# An antibody Fv against an Escherichia coli LysR family regulator

The starting design was an antibody Fv seated across a helix of a LysR family transcriptional regulator from Escherichia coli, with its heavy chain reaching onto a neighbouring strand and a second helix. All structures and binding effects described here were computed, not measured in a laboratory.

Target sequence: MMKIEPSILPSLAWFALIVRAGSFSIAASEMGITRAALSQNLKSLEERLNTKLIYRTTRNMSLTEEGQRLYEVLVSALGQIDDAL

Starting design: VH: EVQLQESGPSLVKPSQTLSLTCSVTGDSVSYGFWSWIRKFPGNKLEYMGYIFNPEDLFYHPSLKSRISITRDTSKNQYYLQLNSVTTEDTATYYCASDLKGVWGAGTTVTVSS VL: DIVLTQSPATLSVTPGDSVSLSCRASQSIKSFLHWYQQKSHESPRLLIKYASTLASGIPSRFSGSGSGTDFTLSINSVETEDFGMYFCQQSYDRNKTFGGGTKLEIK

Folding the sequences together gives this model.
Amino acid sequence: MMKIEPSILPSLAWFALIVRAGSFSIAASEMGITRAALSQNLKSLEERLNTKLIYRTTRNMSLTEEGQRLYEVLVSALGQIDDAL
Amino acid sequence: EVQLQESGPSLVKPSQTLSLTCSVTGDSVSYGFWSWIRKFPGNKLEYMGYIFNPEDLFYHPSLKSRISITRDTSKNQYYLQLNSVTTEDTATYYCASDLKGVWGAGTTVTVSS
Amino acid sequence: DIVLTQSPATLSVTPGDSVSLSCRASQSIKSFLHWYQQKSHESPRLLIKYASTLASGIPSRFSGSGSGTDFTLSINSVETEDFGMYFCQQSYDRNKTFGGGTKLEIK
């Protein structure tokens, strides 16, 4: 039985896109939304998970331990989905 | 298909800096987790660290004061620099794509006078 | 550091035998455990990711199970190309660690 609420899945996909892009500005542009909206969506995901996934600096973003762990498993899971389609 | 290949010296003198190159084909070093791992005589493996896109780094705590991992996206390469080596740094060094679980063939480096 | 303890250190078998290799973690790593095979003079090869997911291109005679602290790699009907070293690796934290390995050798 899946423990994750289905409603969180879009936010997980957005998180993966932010990390792949390496920049909130680039990810927001690719998704066609504002940087502020994307940042708020990430903040909401972090609140729902009760965990910090990304630290932002003036130059870059970096992953927390939890963020890296989540991102690595997401890449693997999304790859399996891609293989099935 | 991702392929990684290590290159660099096979012999380094104590107190010198060990410098290795990982050449990557079939994927871009611009994103993802690109790591260095070493295998000591006796088959013990140690994860040395990674460079992440965008340039976030992790280094093994015992190496943090003397290790550097960098990349050159135009050459699709990334690098290991280990300062002040001793005979205890003698090992086979591997580069790896953590996301793909793919490793290079490894290069043996001996630290000896 | 999260310590991974593999047992046995050496496992001598005849082709056709089925075997199980153990990896035990010093603390819960949930399912963040991966299995690699390394044959002489070759790069390590990913077999199983996240405890039980077969990596691409790996024969189905390999399987993994476990979660938390106790993990098993199973090889159903060992083939001659399966002899070599097997090690586990955790990715629960950034300071990734490896087990000491199990050598699978011909009896």
């Amino acid at each position: 039985m899946m423990k994750i609420e289905p409603s969180i899945l879009p936010s997980l996909a957005w998180f993966a896109l932010i990390v792949r892009a390496g920049s909130f500005s680039i990810a927001a542009s690719e998704m066609g939304i504002t940087r502020a909206a994307l940042s708020q969506n990430l903040k909401s995901l972090e609140e729902r998970l009760n965990t910090k996934l990304i630290y932002r600096t003036t130059r870059n973003m970096s992953l927390t331990e939890e963020g890296q762990r989540l991102y690595e498993v997401l890449v693997s899971a999304l790859g399996q989905i891609d293989d099935a389609l | 298909e991702v392929q990684l290949q290590e290159s660099g010296p096979s012999l380094v003198k104590p107190s010198q800096t060990l410098s290795l190159t990982c050449s990557v084909t079939g994927d871009s070093v611009s994103y993802g987790f690109w790591s260095w791992i070493r295998k000591f005589p006796g088959n013990k493996l140690e994860y040395m660290g990674y460079i992440f896109n965008p340039e976030d780094l992790f280094y093994h705590p015992s190496l943090k004061s003397r290790i550097s991992i960098t990349r050159d996206t135009s050459k699709n390469q990334y690098y290991l620099q280990l300062n002040s080596v001793t005979t205890e740094d003698t090992a086979t060094y591997y580069c790896a794509s953590d996301l793909k679980g793919v490793w290079g063939a490894g290069t043996t480096v001996t630290v000896s006078s | 550091d999260i310590v991974l303890t593999q047992s046995p250190a050496t496992l001598s078998v005849t082709p056709g035998d089925s075997v199980s290799l153990s990896c035990r973690a010093s603390q819960s790593i949930k399912s963040f455990l991966h299995w690699y095979q390394q044959k002489s003079h070759e790069s390590p090869r990913l077999l199983i990711k996240y405890a039980s997911t077969l990596a691409s291109g790996i024969p189905s005679r390999f399987s993994g199970s476990g979660s938390g602290t106790d993990f098993t790699l199973s090889i159903n009907s060992v083939e001659t190309e399966d002899f070599g070293m097997y090690f586990c690796q955790q990715s629960y934290d950034r300071n990734k660690t490896f087990g000491g390995g199990t050598k699978l050798e011909i009896k």

Numbering runs sequentially along each chain. Binder residues are labelled heavy or light, and all others belong to the target.

The main helix ran from Glu65 to Gln80. Heavy Phe33, Tyr50 and Leu99 lay around Gln68, Tyr71 and Glu72, while light Lys96 formed a salt bridge with Glu72. Light Phe32, Tyr50 and Tyr92 covered Arg69, Val73 and Ser76. Heavy Tyr31, Phe52 and Pro54 reached the patch from Val19 to Gly22.

## The aromatic contacts along the helix

The first mutant changed heavy phenylalanine 33 to leucine and heavy proline 54 to aspartate. The ring had rested against Leu63, Gln68, Tyr71 and Glu72, and the proline against Gly22. The pair was predicted to diminish binding sharply. No reliable pose emerged, so the contacts could not show which edit was responsible.

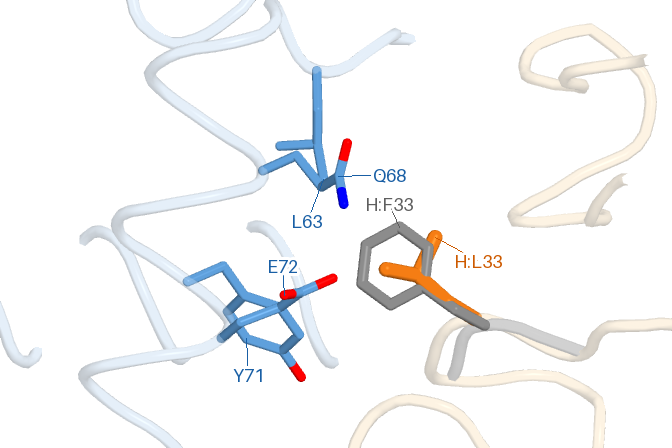
Heavy phenylalanine 33 to leucine beside Leu63, Gln68, Tyr71 and Glu72, with the old side chain gray, the new one orange and target residues blue. Only one of the repeated predictions is pictured each time, with dashes for its possible hydrogen bonds; the discussion ignores those that don't recur across predictions.

Next came heavy leucine 99 to aspartate, light phenylalanine 32 to leucine and light tyrosine 50 to phenylalanine. The heavy leucine had touched Glu72 and Val75, the light phenylalanine Arg69 and Val73, and the tyrosine had hydrogen-bonded to the backbone of Glu72 and Val73. This mutant was predicted to bind worse. Heavy Asp99 bonded to Tyr71, but light Leu32 only grazed the helix, and light Phe50 packed without hydrogen bonding. New polar contacts from light Ser91 and Arg94 apparently did not make up for these losses.

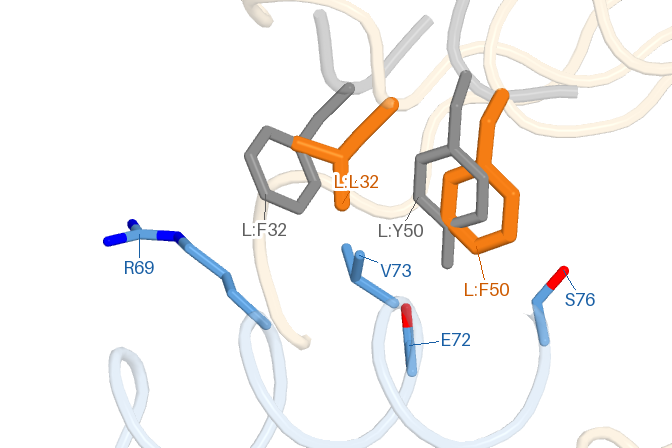
Light tyrosine 50 to phenylalanine and light phenylalanine 32 to leucine, with Arg69, Glu72, Val73 and Ser76.

Heavy tyrosine 31 to arginine replaced a residue that packed against and hydrogen-bonded to Arg20, while heavy phenylalanine 33 to histidine altered the ring beside Leu63 and Tyr71. Predicted binding diminished. Heavy Arg31 scarcely reached Arg20, a like charge. Heavy His33 bonded to Gln68 without the old packing, and heavy Tyr50 lost hold of Gln68, suggesting that a polar ring suited this site poorly.

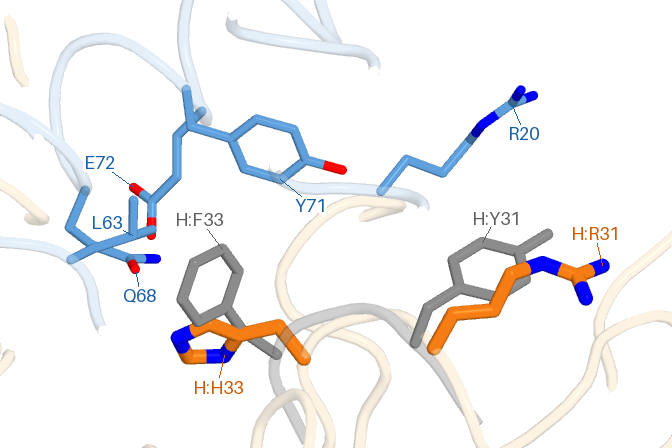
Heavy phenylalanine 33 to histidine and heavy tyrosine 31 to arginine, with Arg20, Leu63, Gln68, Tyr71 and Glu72.

## Heavy CDR2 and light CDR3

Another mutant paired heavy proline 54 to asparagine, at the Gly22 contact, with light tyrosine 92 to leucine. That tyrosine had lain against Arg69 and bonded to it through its own backbone. The pair was predicted to bind far worse, and its placement was uncertain. Proline restricts a loop's shape and aromatic rings pack well on arginine, so either loss could have mattered.

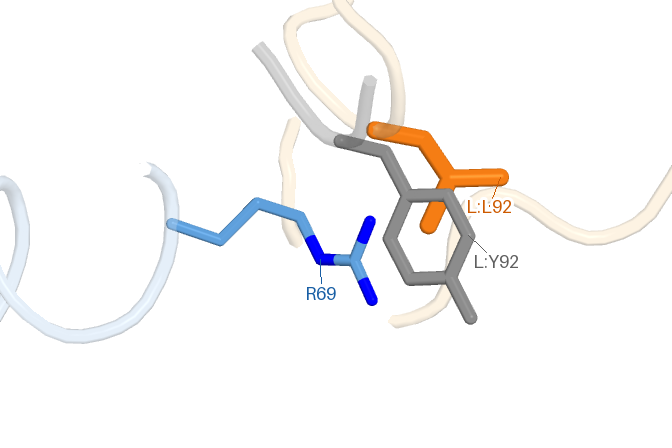
Light tyrosine 92 to leucine beside Arg69.

Heavy phenylalanine 33 to asparagine, heavy proline 54 to asparagine and light tyrosine 92 to aspartate together changed the contacts with the helix centre, Gly22 and Arg69. They were predicted to diminish binding greatly, again with no dependable pose. Three small polar side chains probably left too little packing surface, even with a charge complementary to Arg69.

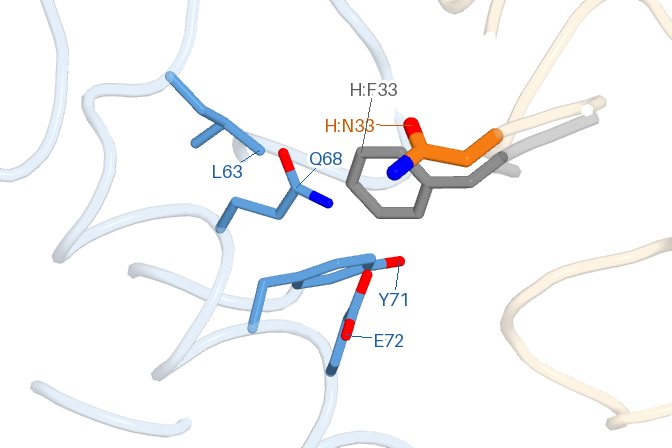
Heavy phenylalanine 33 to asparagine, laid onto the earlier design's pose, with Leu63, Gln68, Tyr71 and Glu72.

Light tyrosine 92 to isoleucine, at Arg69, was then combined with light arginine 94 to leucine. The arginine had bonded to the backbone of Leu63 and contacted Glu65. The mutant was predicted to bind much worse and could not be placed with confidence. Leucine cannot donate a side-chain hydrogen bond, which may have contributed.

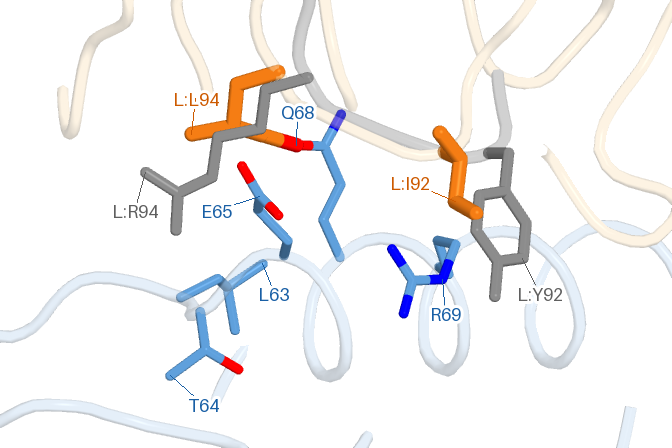
Light arginine 94 to leucine and light tyrosine 92 to isoleucine, with Leu63, Thr64, Glu65, Gln68 and Arg69.

## The rim and the Gln68 site

Heavy tyrosine 31 to aspartate and heavy tyrosine 50 to tryptophan replaced residues that had packed against and hydrogen-bonded to Arg20 and Gln68, respectively. Predicted binding was essentially unchanged, and the start remained the running best. Heavy Asp31 only brushed Arg20 and Tyr71, while heavy Trp50 kept the packing on Gln68. Both hydrogen bonds seemed dispensable, unless the edits offset each other.

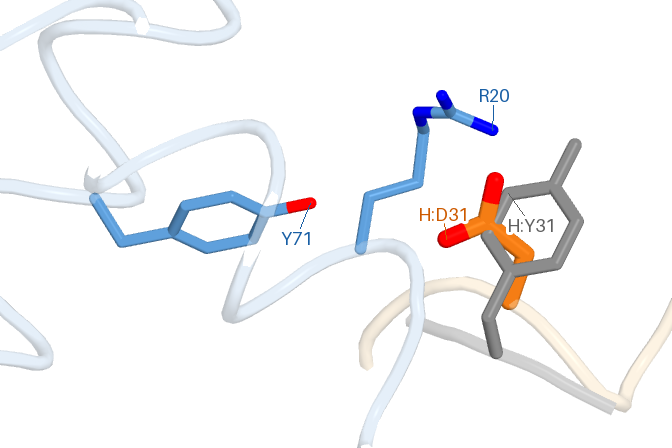
Heavy tyrosine 31 to aspartate, with Arg20 and Tyr71.

The next mutant carried heavy proline 54 to leucine, light lysine 49 to glycine and light tyrosine 92 to isoleucine. The old residues had touched Gly22, bonded to Ser76 and lain against Arg69, respectively. It was predicted to bind worse. Light Ile92 kept both kinds of contact with Arg69, whereas heavy Leu54 and light Gly49 made no lasting contact, making those two the likelier causes.

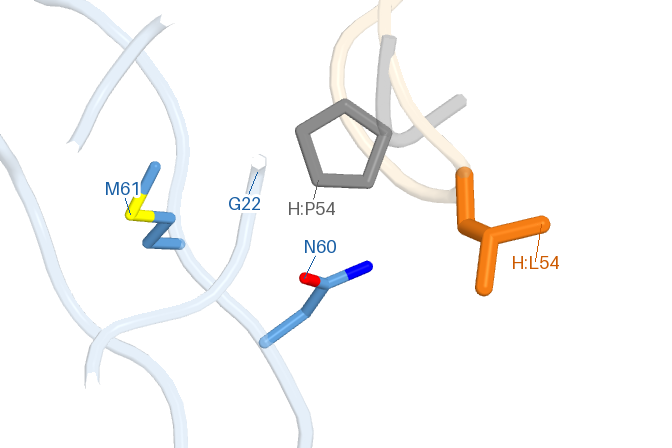
Heavy proline 54 to leucine, with Gly22, Asn60 and Met61.

Heavy phenylalanine 33 to leucine returned, now with heavy tyrosine 50 to lysine. Both old rings had rested on Gln68, and the tyrosine had also bonded to it. This pair was predicted to boost binding and became the running best. Heavy Leu33 packed against only Gln68 and Tyr71, while heavy Lys50 kept a hydrogen bond to Gln68. A flexible, positive donor may suit a helix flanked by Glu65 and Glu72, though it formed no salt bridge. Leucine's tolerance here also cast suspicion on the proline edit in the first mutant.

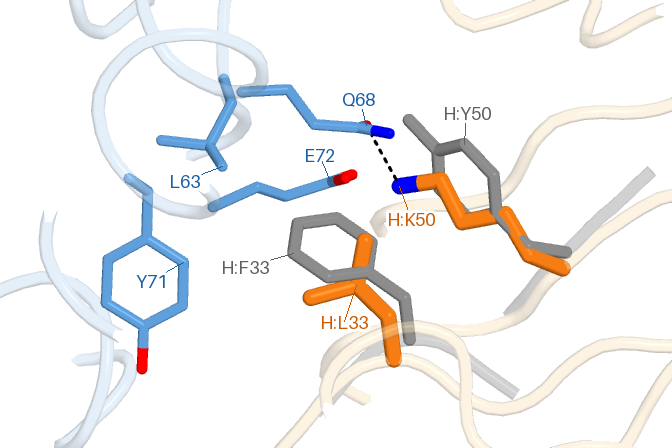
Heavy phenylalanine 33 to leucine and heavy tyrosine 50 to lysine, with Leu63, Gln68, Tyr71 and Glu72.

## The Val19 patch and the acidic flanks of the helix

On that background, heavy phenylalanine 52 to histidine altered a ring lying on Val19 and Leu63, and heavy aspartate 98 to glutamate lengthened an acid near Glu72. The edits were predicted to diminish binding. Heavy His52 merely skimmed Val19 and Tyr71, heavy Leu33 lost Gln68, and heavy Leu99 lost Tyr71. Heavy Glu98 remained near Glu72, so repulsion may have disturbed the nearby packing.

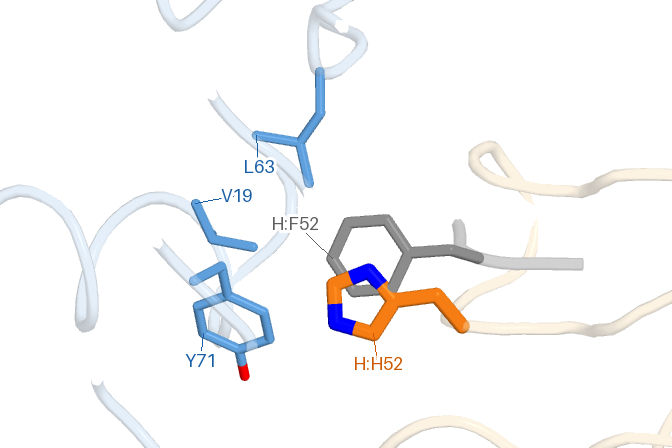
Heavy phenylalanine 52 to histidine, with Val19, Leu63 and Tyr71.

Light phenylalanine 32 to leucine and light tyrosine 92 to phenylalanine changed both rings on Arg69, the former also touching Val73. The mutant was predicted to bind far worse than the running best, with no trustworthy pose. Light Leu32 had made weak contact before, making it a plausible cause, but the lost hydroxyl could not be excluded.

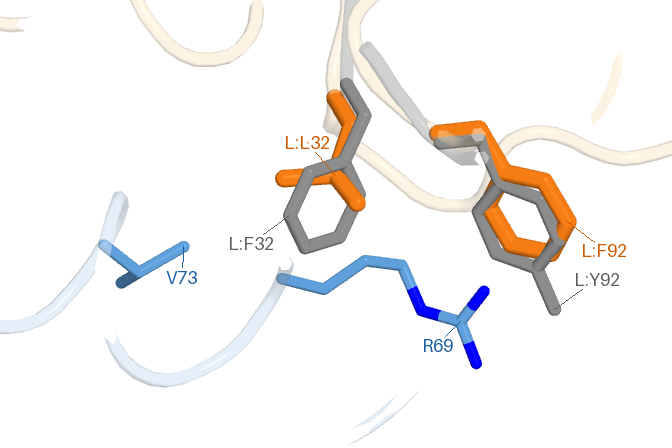
Light phenylalanine 32 to leucine and light tyrosine 92 to phenylalanine, with Arg69 and Val73.

Heavy leucine 33 to phenylalanine reversed the earlier edit at Gln68 and Tyr71, alongside light aspartate 93 to alanine, where the acid had grazed Glu65. Predicted to bind better, this became the running best. The ring regained Leu63 and Glu72, light Ala93 stayed marginal, and heavy Asn53 gained a bond to the Met61 backbone. Fuller packing and one less negative charge near Glu65 could both have helped.

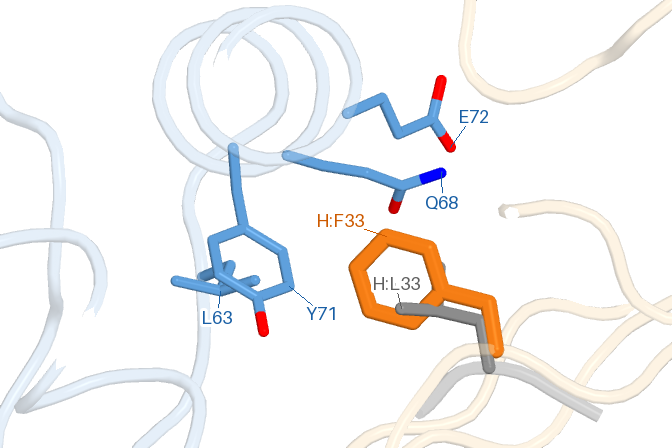
Heavy leucine 33 to phenylalanine, with Leu63, Gln68, Tyr71 and Glu72.

Heavy lysine 50 to tyrosine, heavy aspartate 98 to glutamate and light threonine 53 to arginine followed. The old residues had bonded to Gln68, sat near Glu72 and brushed Gln80, respectively. Predicted binding diminished steeply. Heavy Tyr50 recovered its original contacts, and heavy Glu98 still faced Glu72. Light Arg53 bonded to Ser76 and Gln80, but light Lys49 lost Ser76 and light Tyr50 lost its bond to the Glu72 backbone. The arginine may have displaced useful contacts, compounding a less favorable charge balance.

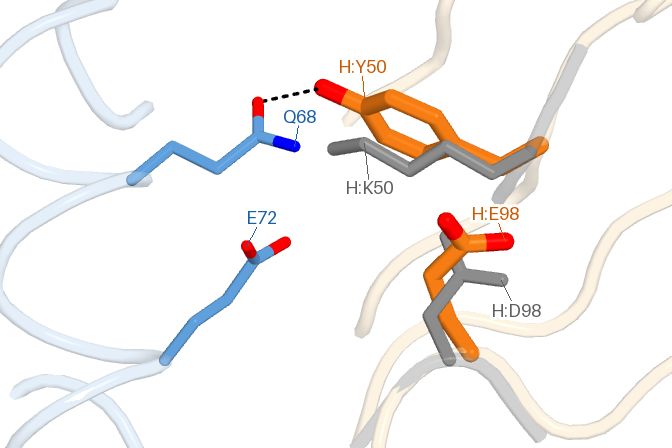
Heavy lysine 50 to tyrosine and heavy aspartate 98 to glutamate, with Gln68 and Glu72.

Another mutant combined heavy phenylalanine 52 to aspartate, heavy asparagine 53 to glycine and light serine 91 to tyrosine. The phenylalanine had covered Val19 and Leu63, the asparagine had engaged Asn60 and Met61, and the serine had only just reached Arg69 and Glu72. It was predicted to bind much worse, and no pose was reliable. Charge against a nonpolar patch, a looser loop and crowding were all possible causes.

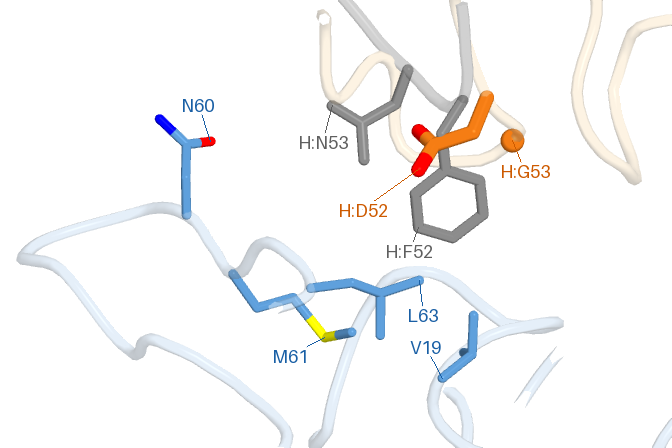
Heavy phenylalanine 52 to aspartate and heavy asparagine 53 to glycine, with Val19, Asn60, Met61 and Leu63.

Heavy serine 30 to threonine, heavy phenylalanine 52 to histidine and light alanine 93 to serine came next. The serine had made no steady contact, the ring had covered Val19 and Leu63, and the alanine had grazed Glu65. The trio was predicted to boost binding and was kept. Heavy His52 packed against Val19 and Met61 and bonded to the Val19 backbone, while heavy Asn53 gained a bond to the Gly22 backbone. The other two positions showed no contact change. Histidine's mix of packing and hydrogen bonding plausibly helped, but its earlier showing beside heavy Leu33 and Glu98 suggested that context mattered.

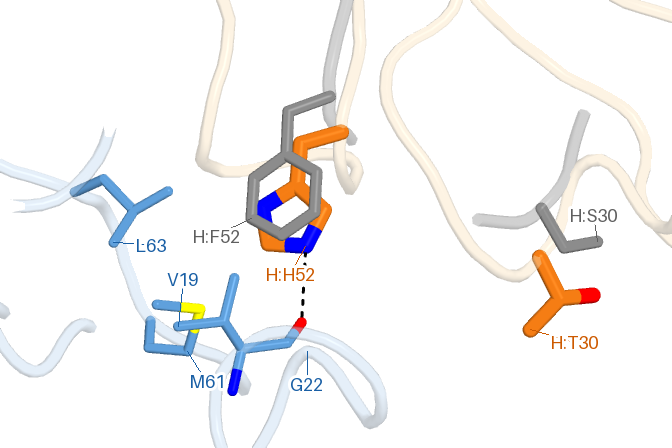
Heavy phenylalanine 52 to histidine and heavy serine 30 to threonine, with Val19, Gly22, Met61 and Leu63.

## What this target wants

That mutant was the overall best, predicted to bind far better than the start and with a confidently modelled interface. It carried heavy Thr30, Lys50 and His52 and light Ser93.

Final design: VH: EVQLQESGPSLVKPSQTLSLTCSVTGDSVTYGFWSWIRKFPGNKLEYMGKIHNPEDLFYHPSLKSRISITRDTSKNQYYLQLNSVTTEDTATYYCASDLKGVWGAGTTVTVSS VL: DIVLTQSPATLSVTPGDSVSLSCRASQSIKSFLHWYQQKSHESPRLLIKYASTLASGIPSRFSGSGSGTDFTLSINSVETEDFGMYFCQQSYSRNKTFGGGTKLEIK

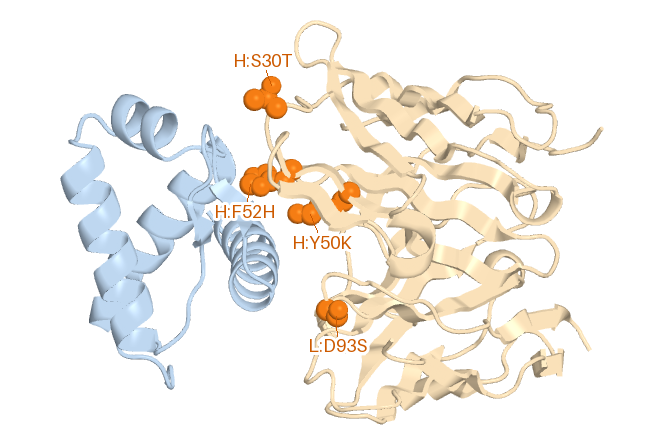
The whole final complex, with the target pale blue, the binder pale orange and side chains that differ from the start as orange spheres.

No edit was tested alone, so these preferences are inferences. The predictions favored nonpolar packing at heavy 33, with phenylalanine reaching further than leucine, and a lysine at heavy 50 bonding to Gln68. At heavy 52 they favored a ring on Val19, in the best design one that also bonded to the backbone. Heavy Asn53, Glu55 and Asp56 supplied hydrogen bonds along the stretch from Thr57 to Leu63, and heavy Leu99 packed against the helix.

On the light chain, the predictions favored keeping Phe32, Tyr50 and Tyr92 over Arg69, Val73 and Ser76, with a small neutral residue at light 93. Light Lys49, Arg94 and Lys96 held Ser76, Glu65 and Glu72, respectively.

Every mutant that replaced heavy Pro54 or light Tyr92, shrank light Phe32, made heavy 33 polar or lengthened the acid at heavy 98 was predicted to bind worse. The predictions argued against those edits, and against gaining new hydrogen bonds at the cost of established packing.